Reshaping a minibinder against a haloacid dehalogenase

The starting design was a 67-residue minibinder that laid two helices across its target, a haloacid dehalogenase from Gammaproteobacteria.

The target sequence: MTYKLAIFDFDGTLADSFEFFVASHNTLARRHGFAELDPARIDEYRGQEPRELMRRHGIPMWKLPIIARDFMAMMARHTDGIRLFEGIAEALHALSVSGVELAIVTSNSLENVRRVIDSEALQRVRHIESGASIFGKRRRLERVLKTSNTARQHAIYVGDQATDARAAQAAGIAFGAVRWGYATAAMLDRHSPTMTFGCVSELQRIAYAACP

The starting binder: MTEEEKRKEIEEADKEIKEIVDEYLEFLEEEFKKKKITEDQFKEAKREFYKLMKQLYDDFLKELEED

Structure prediction before any mutation:
Amino acid sequence: MTYKLAIFDFDGTLADSFEFFVASHNTLARRHGFAELDPARIDEYRGQEPRELMRRHGIPMWKLPIIARDFMAMMARHTDGIRLFEGIAEALHALSVSGVELAIVTSNSLENVRRVIDSEALQRVRHIESGASIFGKRRRLERVLKTSNTARQHAIYVGDQATDARAAQAAGIAFGAVRWGYATAAMLDRHSPTMTFGCVSELQRIAYAACP
Amino acid sequence: MTEEEKRKEIEEADKEIKEIVDEYLEFLEEEFKKKKITEDQFKEAKREFYKLMKQLYDDFLKELEED
Repeated sequence: MTYKLAIFDFDGTLADSFEFFVASHNTLARRHGFAELDPARIDEYRGQEPRELMRRHGIPMWKLPIIARDFMAMMARHTDGIRLFEGIAEALHALSVSGVELAIVTSNSLENVRRVIDSEALQRVRHIESGASIFGKRRRLERVLKTSNTARQHAIYVGDQATDARAAQAAGIAFGAVRWGYATAAMLDRHSPTMTFGCVSELQRIAYAACP
Repeated sequence: MTEEEKRKEIEEADKEIKEIVDEYLEFLEEEFKKKKITEDQFKEAKREFYKLMKQLYDDFLKELEED
């Protein structure tokens, strides 16, 4: 009664992409006339829901489609400064050798996933669902369950934001919250995660945790 | 995926899309009527919104066909 499948979000969970998002926000803020994020207040921003953070920085809601278009173009051109969090490649290897099947579900592009995760580590990942979507991650989580032939009670979705917790709930699978990503532990705890991970090496707990 | 399962997924997606479109356009029309945005800004925002929604919907349909 242990997990057979671990599905990972990418940004903020496997990939340390926070600096890219701050820089991207500030480029868009200068371009479109809203407030920049203050690097000295980063911890404060991590405790806020993304929509509230946008409101507090004066993002013009009528312009959201234009801002989104520009952000997606920025992501397509540059992510060369993004690296895995320390220890992720080893954690994926250890989970794989313990018999846990690995998958990635992300709104980021496959090209960026391949650029950030080296080929050896990526070989251990059996399933990748990628690309922007307005329908959330539920359908992609369900597709991974189907292609892996894994019952919902034997799968865990590992992520760093409230939206990840909601996607896991919608798909009827366990949620594992990482505490090193974008959202604070307090924000994630409000979603009653099945497991929480304080550091990357704790991901090994997936291999011998009892499924609820 | 069976053809019946694909049709049900498309129906759900169409409903979600309609809700998103109606909500944003209603908001945008309110902003224009209240003169918080110009006619040129309204037209640009509407044009870019439909482009974005079309792109994402086309991507959804592509993924569904590959199942």

At one end, the binder's Tyr24, Phe27, Leu28 and Ala45 gathered around the target's Trp62. Further along, its Ile17, Leu56 and Phe60 covered a target loop bearing Ile134 and Phe135, and its acidic residues paired with the target's Arg138, Arg139, Arg140 and Arg143. All structures and outcomes here were computed, and none was confirmed by experiment.

Each mutant was made from the best binder so far, the baseline, and compared with it.

The first combined Y24F, F27M and L56Q, and underperformed in silico. Without its hydroxyl, position 24 lost a hydrogen bond to the backbone of target Trp62, and neither Phe24 nor Met27 lay against that tryptophan. Gln56 gained a hydrogen bond to the backbone of target Ile134, apparently too little to compensate.

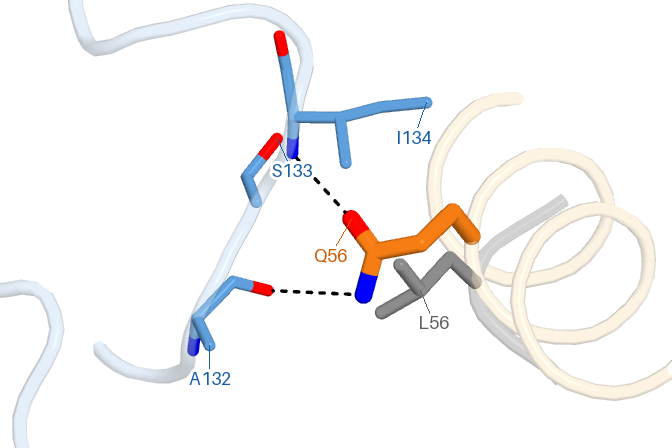
L56Q beside target Ala132, Ser133 and Ile134, with the old side chain gray, the new one orange and the target's residues blue. In every panel, a dashed line is a polar contact in that particular model; only those that persist from model to model count as bonds in the text.

With E9I, I17L, F60I and D67N, computed binding went down. Ile9 and Asn67 could not keep the salt bridges to target Arg139 and Arg143, although Asn67 hydrogen-bonded to the latter. Leu17 only grazed target Ile134, and Ile60 left Arg139. Weaker charge pairing may have contributed.

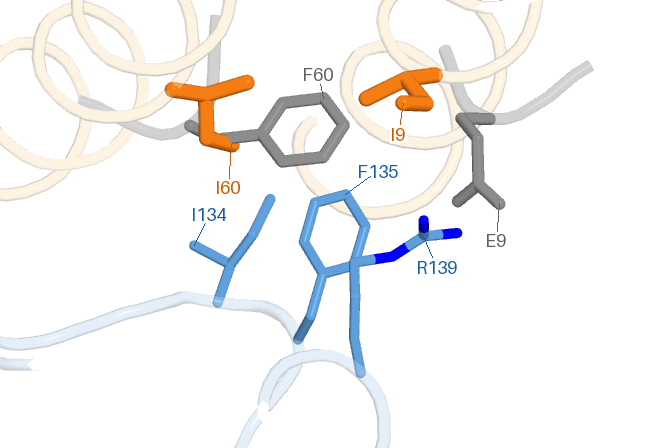
F60I and E9I near target Ile134, Phe135 and Arg139.

E16N, Y24L, A45F and L56M were predicted to be strongly deleterious. No reliable pose emerged, leaving no new contacts to read. Ala45 had sat against target Trp62, where a phenyl ring might not fit.

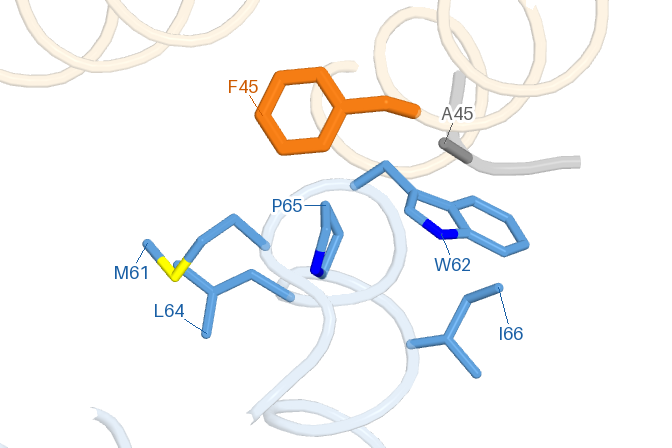
A45F with target Met61, Trp62, Leu64, Pro65 and Ile66.

The mutant carrying E48W, L56Q and D59L underperformed by a wide margin in silico. Trp48 still lay against target Ile66 and Arg69 but gave up the salt bridge to Arg69. Gln56 hydrogen-bonded to the target loop, and Leu59 newly met its Ala132 and Ser133. Elsewhere, binder Glu9 lost its salt bridge and Phe27 left target Trp62, suggesting that the new contacts came at the expense of old ones.

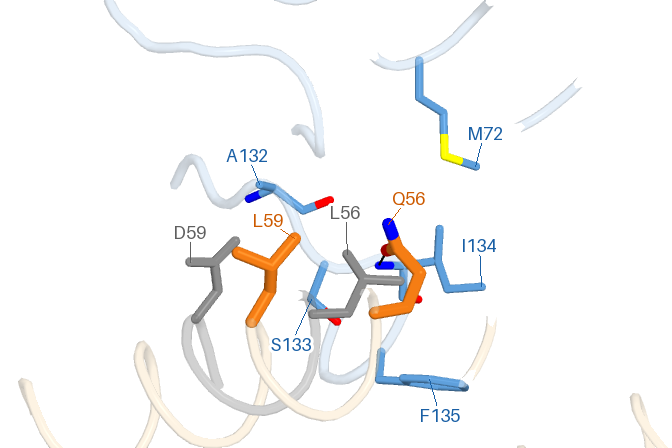
L56Q and D59L with target Met72 and Ala132 through Phe135.

Y24A, E48R, L56M and E63D were expected to hurt badly, and the model could not place the binder with confidence. Removing the ring that had rested on target Trp62 and Pro65, and putting a positive charge opposite target Arg69, were both plausible causes.

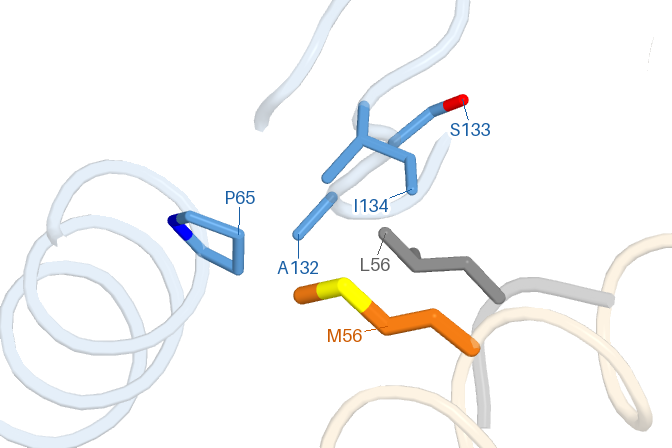
L56M near target Pro65, Ala132, Ser133 and Ile134.

Next came E48W, F49M, L56Q and D67L, which outperformed the baseline in silico and replaced it. Trp48 lay against target Ile66 and Arg69, and Met49 kept the contact with Pro65. Gln56 reached target Met72 while hydrogen-bonding to the backbone of Ile134, a good use of an amide beside an exposed loop. Leu67 touched target Arg143 without the old salt bridge. E48W and L56Q had also appeared together in a much poorer mutant, so the accompanying mutations evidently mattered.

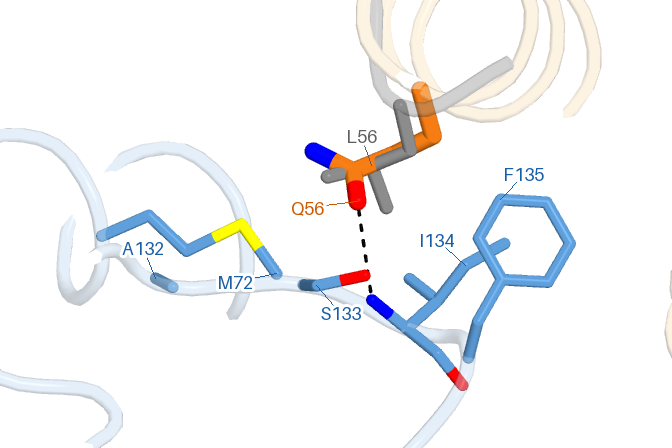
L56Q with target Met72 and Ala132 through Phe135.

Computed binding fell sharply with E9D, Y24K, M49F and E63M, and no dependable pose remained. Met63 could not pair with target Arg140 as the glutamate had, and Lys24 put a charge where a ring had met target Trp62 and Pro65. Either may have been costly.

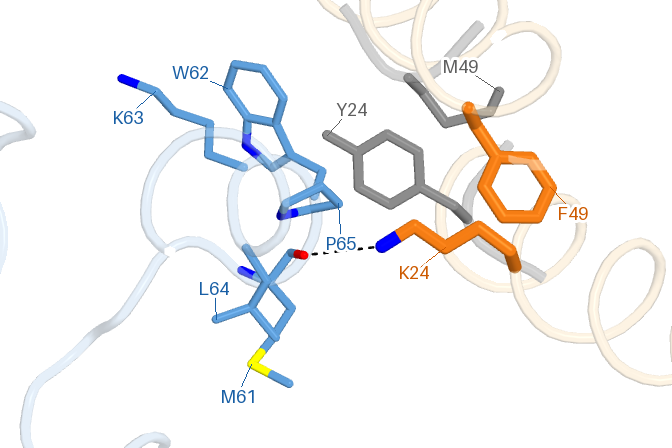
Y24K and M49F beside target Met61 through Pro65.

E5F, A45R and M49L were predicted to destabilize the complex severely. Again the placement was uncertain. Binder Glu5 had made no steady contact, so suspicion fell more on a long arginine beside target Trp62, or a branched leucine against Pro65.

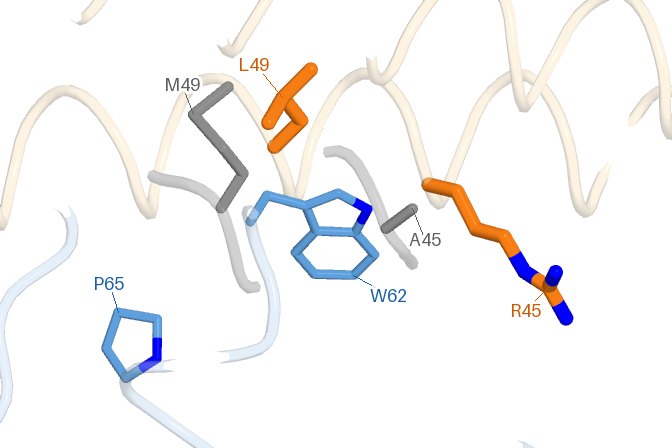
M49L and A45R near target Trp62 and Pro65.

The combination of F27W, E44D and A45S was predicted to be beneficial, and became the baseline. Trp27 kept contact with target Met61 and Trp62 through a broader ring. Ser45, still small, added a hydrogen bond to the backbone of Trp62, while Asp44 made no lasting contact. Binder Tyr24 gained a hydrogen bond to the backbone of target Met61, and Trp48 moved from target Arg69 toward Trp62 and Lys63. A snugger fit around Trp62 was the likely benefit, though no mutation was tested alone.

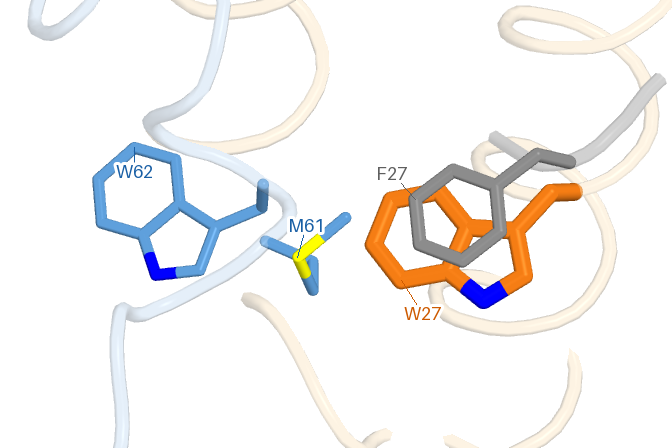
F27W against target Met61 and Trp62.

E9K, Q56D, E66D and L67K sent computed binding far down and left no trustworthy pose. Binder Glu9 had paired with target Arg138 and Arg139, and Leu67 had touched Arg143. Lysines at those positions would presumably be repelled.

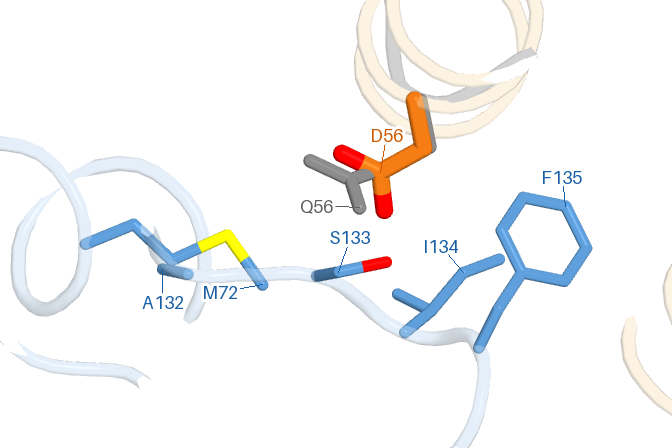
Q56D, laid onto the baseline's pose, with target Met72 and Ala132 through Phe135.

E9D, L52Q and E63K were expected to hurt a great deal. The shorter Asp9 lost the salt bridges to target Arg138 and Arg139, and Gln52 let go of Pro65 and Arg69. Lys63 on the binder turned an attraction to target Arg140 into a meeting of like charges.

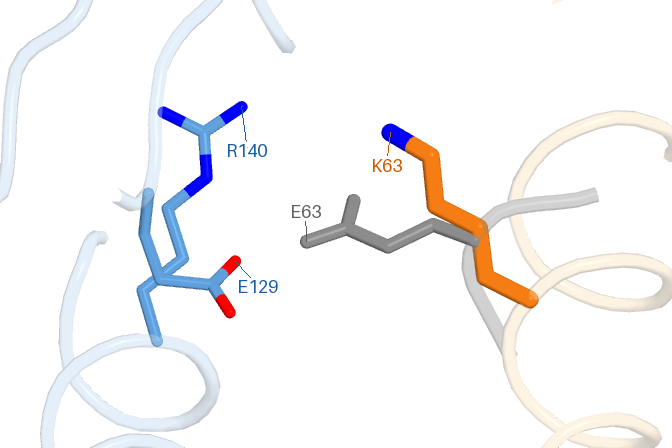
E63K near target Glu129 and Arg140.

A mutant with Q41L, L52F and Q56M markedly underperformed in silico. Leu41 stayed on target Trp62, and Phe52 spread onto Ala68, Met72 and Ile134. Met56, however, could not hydrogen-bond to the target loop, and binder Tyr24 lost its bond to target Met61. The larger ring may have unsettled its neighbors, though the contacts did not establish that.

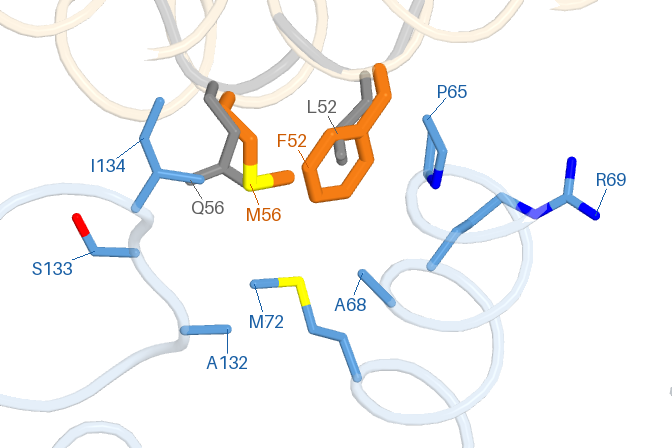
L52F and Q56M among target Pro65, Ala68, Arg69, Met72 and Ala132 through Ile134.

M49V, Q56W and E63S were predicted to be highly deleterious. Val49 still touched target Pro65, and Trp56 added contact with Ala132 but lost the backbone hydrogen bond. Ser63 abandoned target Arg140, while binder Glu9 and Glu12 lost salt bridges to target Arg138 and Arg139, respectively, which probably added to the cost.

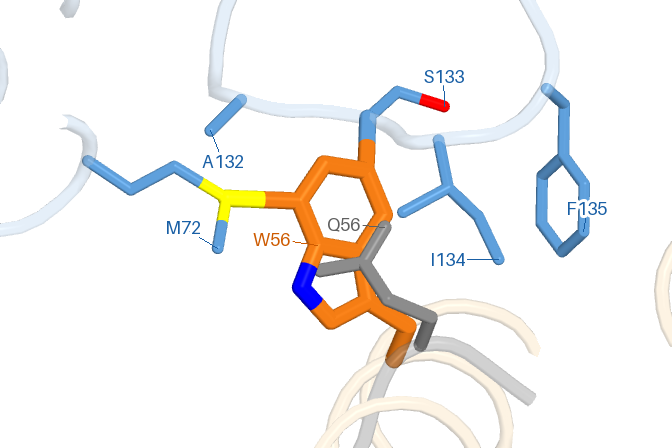
Q56W with target Met72 and Ala132 through Phe135.

With I17T, I37A, L52M and E63S, computed binding dropped steeply. Thr17 only brushed target Phe135, Met52 traded Pro65 and Arg69 for Met72, and Ser63 lost the salt bridge to Arg140. Ala37 still touched target Trp62, but binder Trp27 no longer did, and Tyr24 lost its hydrogen bond there. Both hydrophobic patches seemed to have loosened.

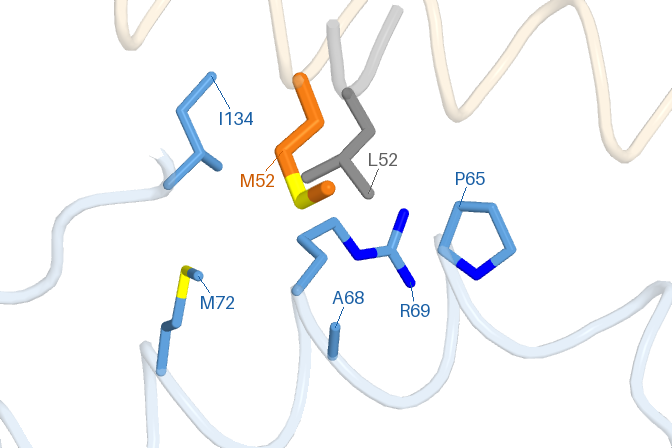
L52M amid target Pro65, Ala68, Arg69, Met72 and Ile134.

Y24F, Q56M and E63R were predicted to be neutral, so the baseline stayed. Phe24 remained on target Pro65 without its hydrogen bonds, and Met56 swapped a hydrogen bond for wider contact with target Ala132 and Ser133. Arg63 faced target Arg140 but hydrogen-bonded to the backbone of Ala132, and binder Glu9 found target Arg143. These gains may have offset the losses, suggesting that the replaced polar contacts were not indispensable.

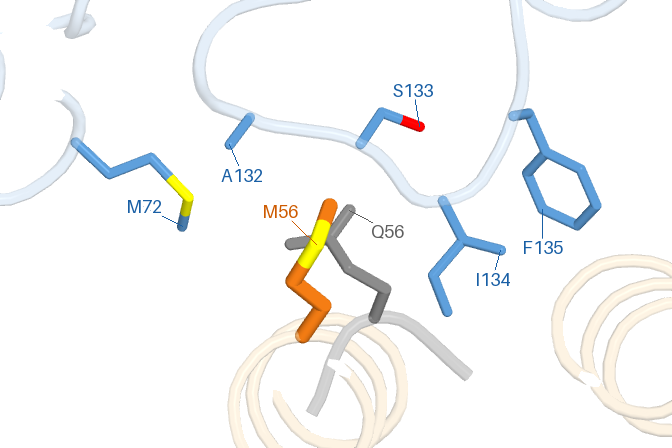
Q56M with target Met72 and Ala132 through Phe135.

Y24P, S45T and F60D were predicted to destabilize the complex greatly, with no credible pose. Proline could have disrupted the binder's first helix, and aspartate removed the ring that had rested on target Phe135 and Arg139.

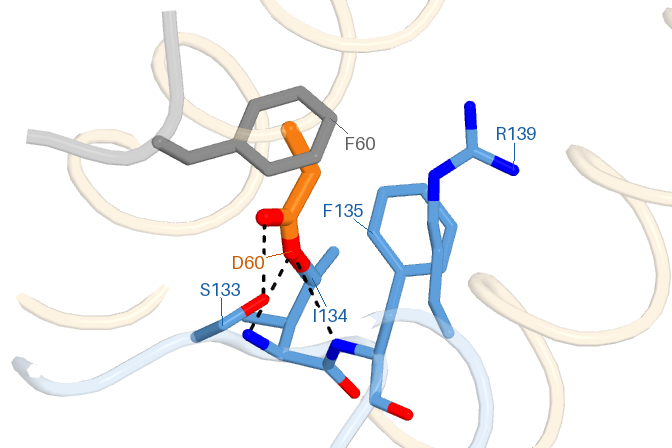
F60D near target Ser133, Ile134, Phe135 and Arg139.

Y24M, Q41Y, L52Y and Q56D underperformed heavily in silico. The binder shifted, with Tyr41 hydrogen-bonding to target His32 and Lys63, and Tyr52 and Asp56 to the loop around target Ile134. Met24 touched target Trp62 but lost the backbone hydrogen bonds, and binder Glu12 parted from target Arg138 and Arg139. The new bonds apparently did not repay the displacement.

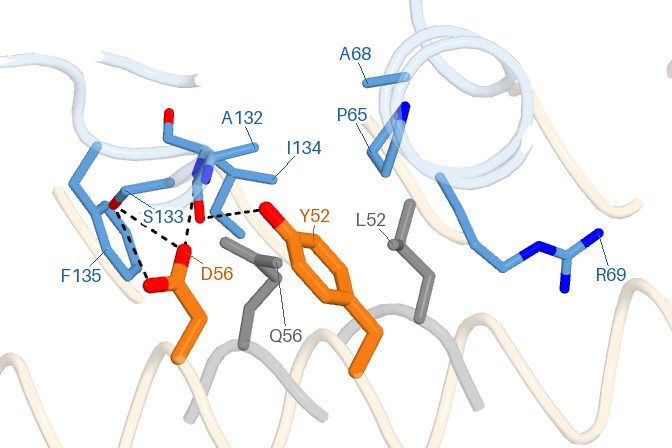
Q56D and L52Y with target Pro65, Ala68, Arg69 and Ala132 through Phe135.

The best design overall therefore carried F27W, E44D, A45S, E48W, F49M, L56Q and D67L. It outperformed the start in silico, with a confidently predicted interface.

Its sequence: MTEEEKRKEIEEADKEIKEIVDEYLEWLEEEFKKKKITEDQFKDSKRWMYKLMKQQYDDFLKELEEL

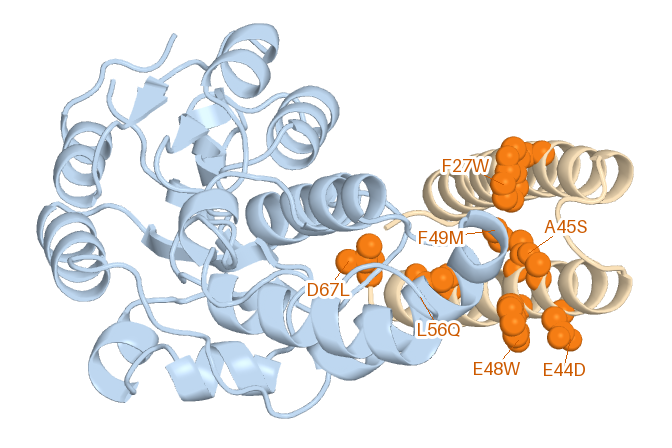
The final complex, with the target pale blue, the binder pale orange and side chains that differ from the start as orange spheres.

Because mutations came in groups, the lessons remained inferences. Around the target's Met61, Trp62 and Pro65, the predictions favored aromatic binder residues at 24, 27 and 48, a small serine at 45, methionine at 49 and leucine at 52. At the target's Ile134 and Phe135, they favored keeping the binder's Ile17, Met53 and Phe60, with glutamine at 56, or methionine in the right company. Facing the target's arginines, they favored glutamates at 9, 12, 63 and 66, although arginine at 63 was tolerated in one combination. The changes to avoid, on these predictions, were losing the ring at 24, adding bulk at 45, replacing Leu52, and putting lysine opposite the arginine cluster.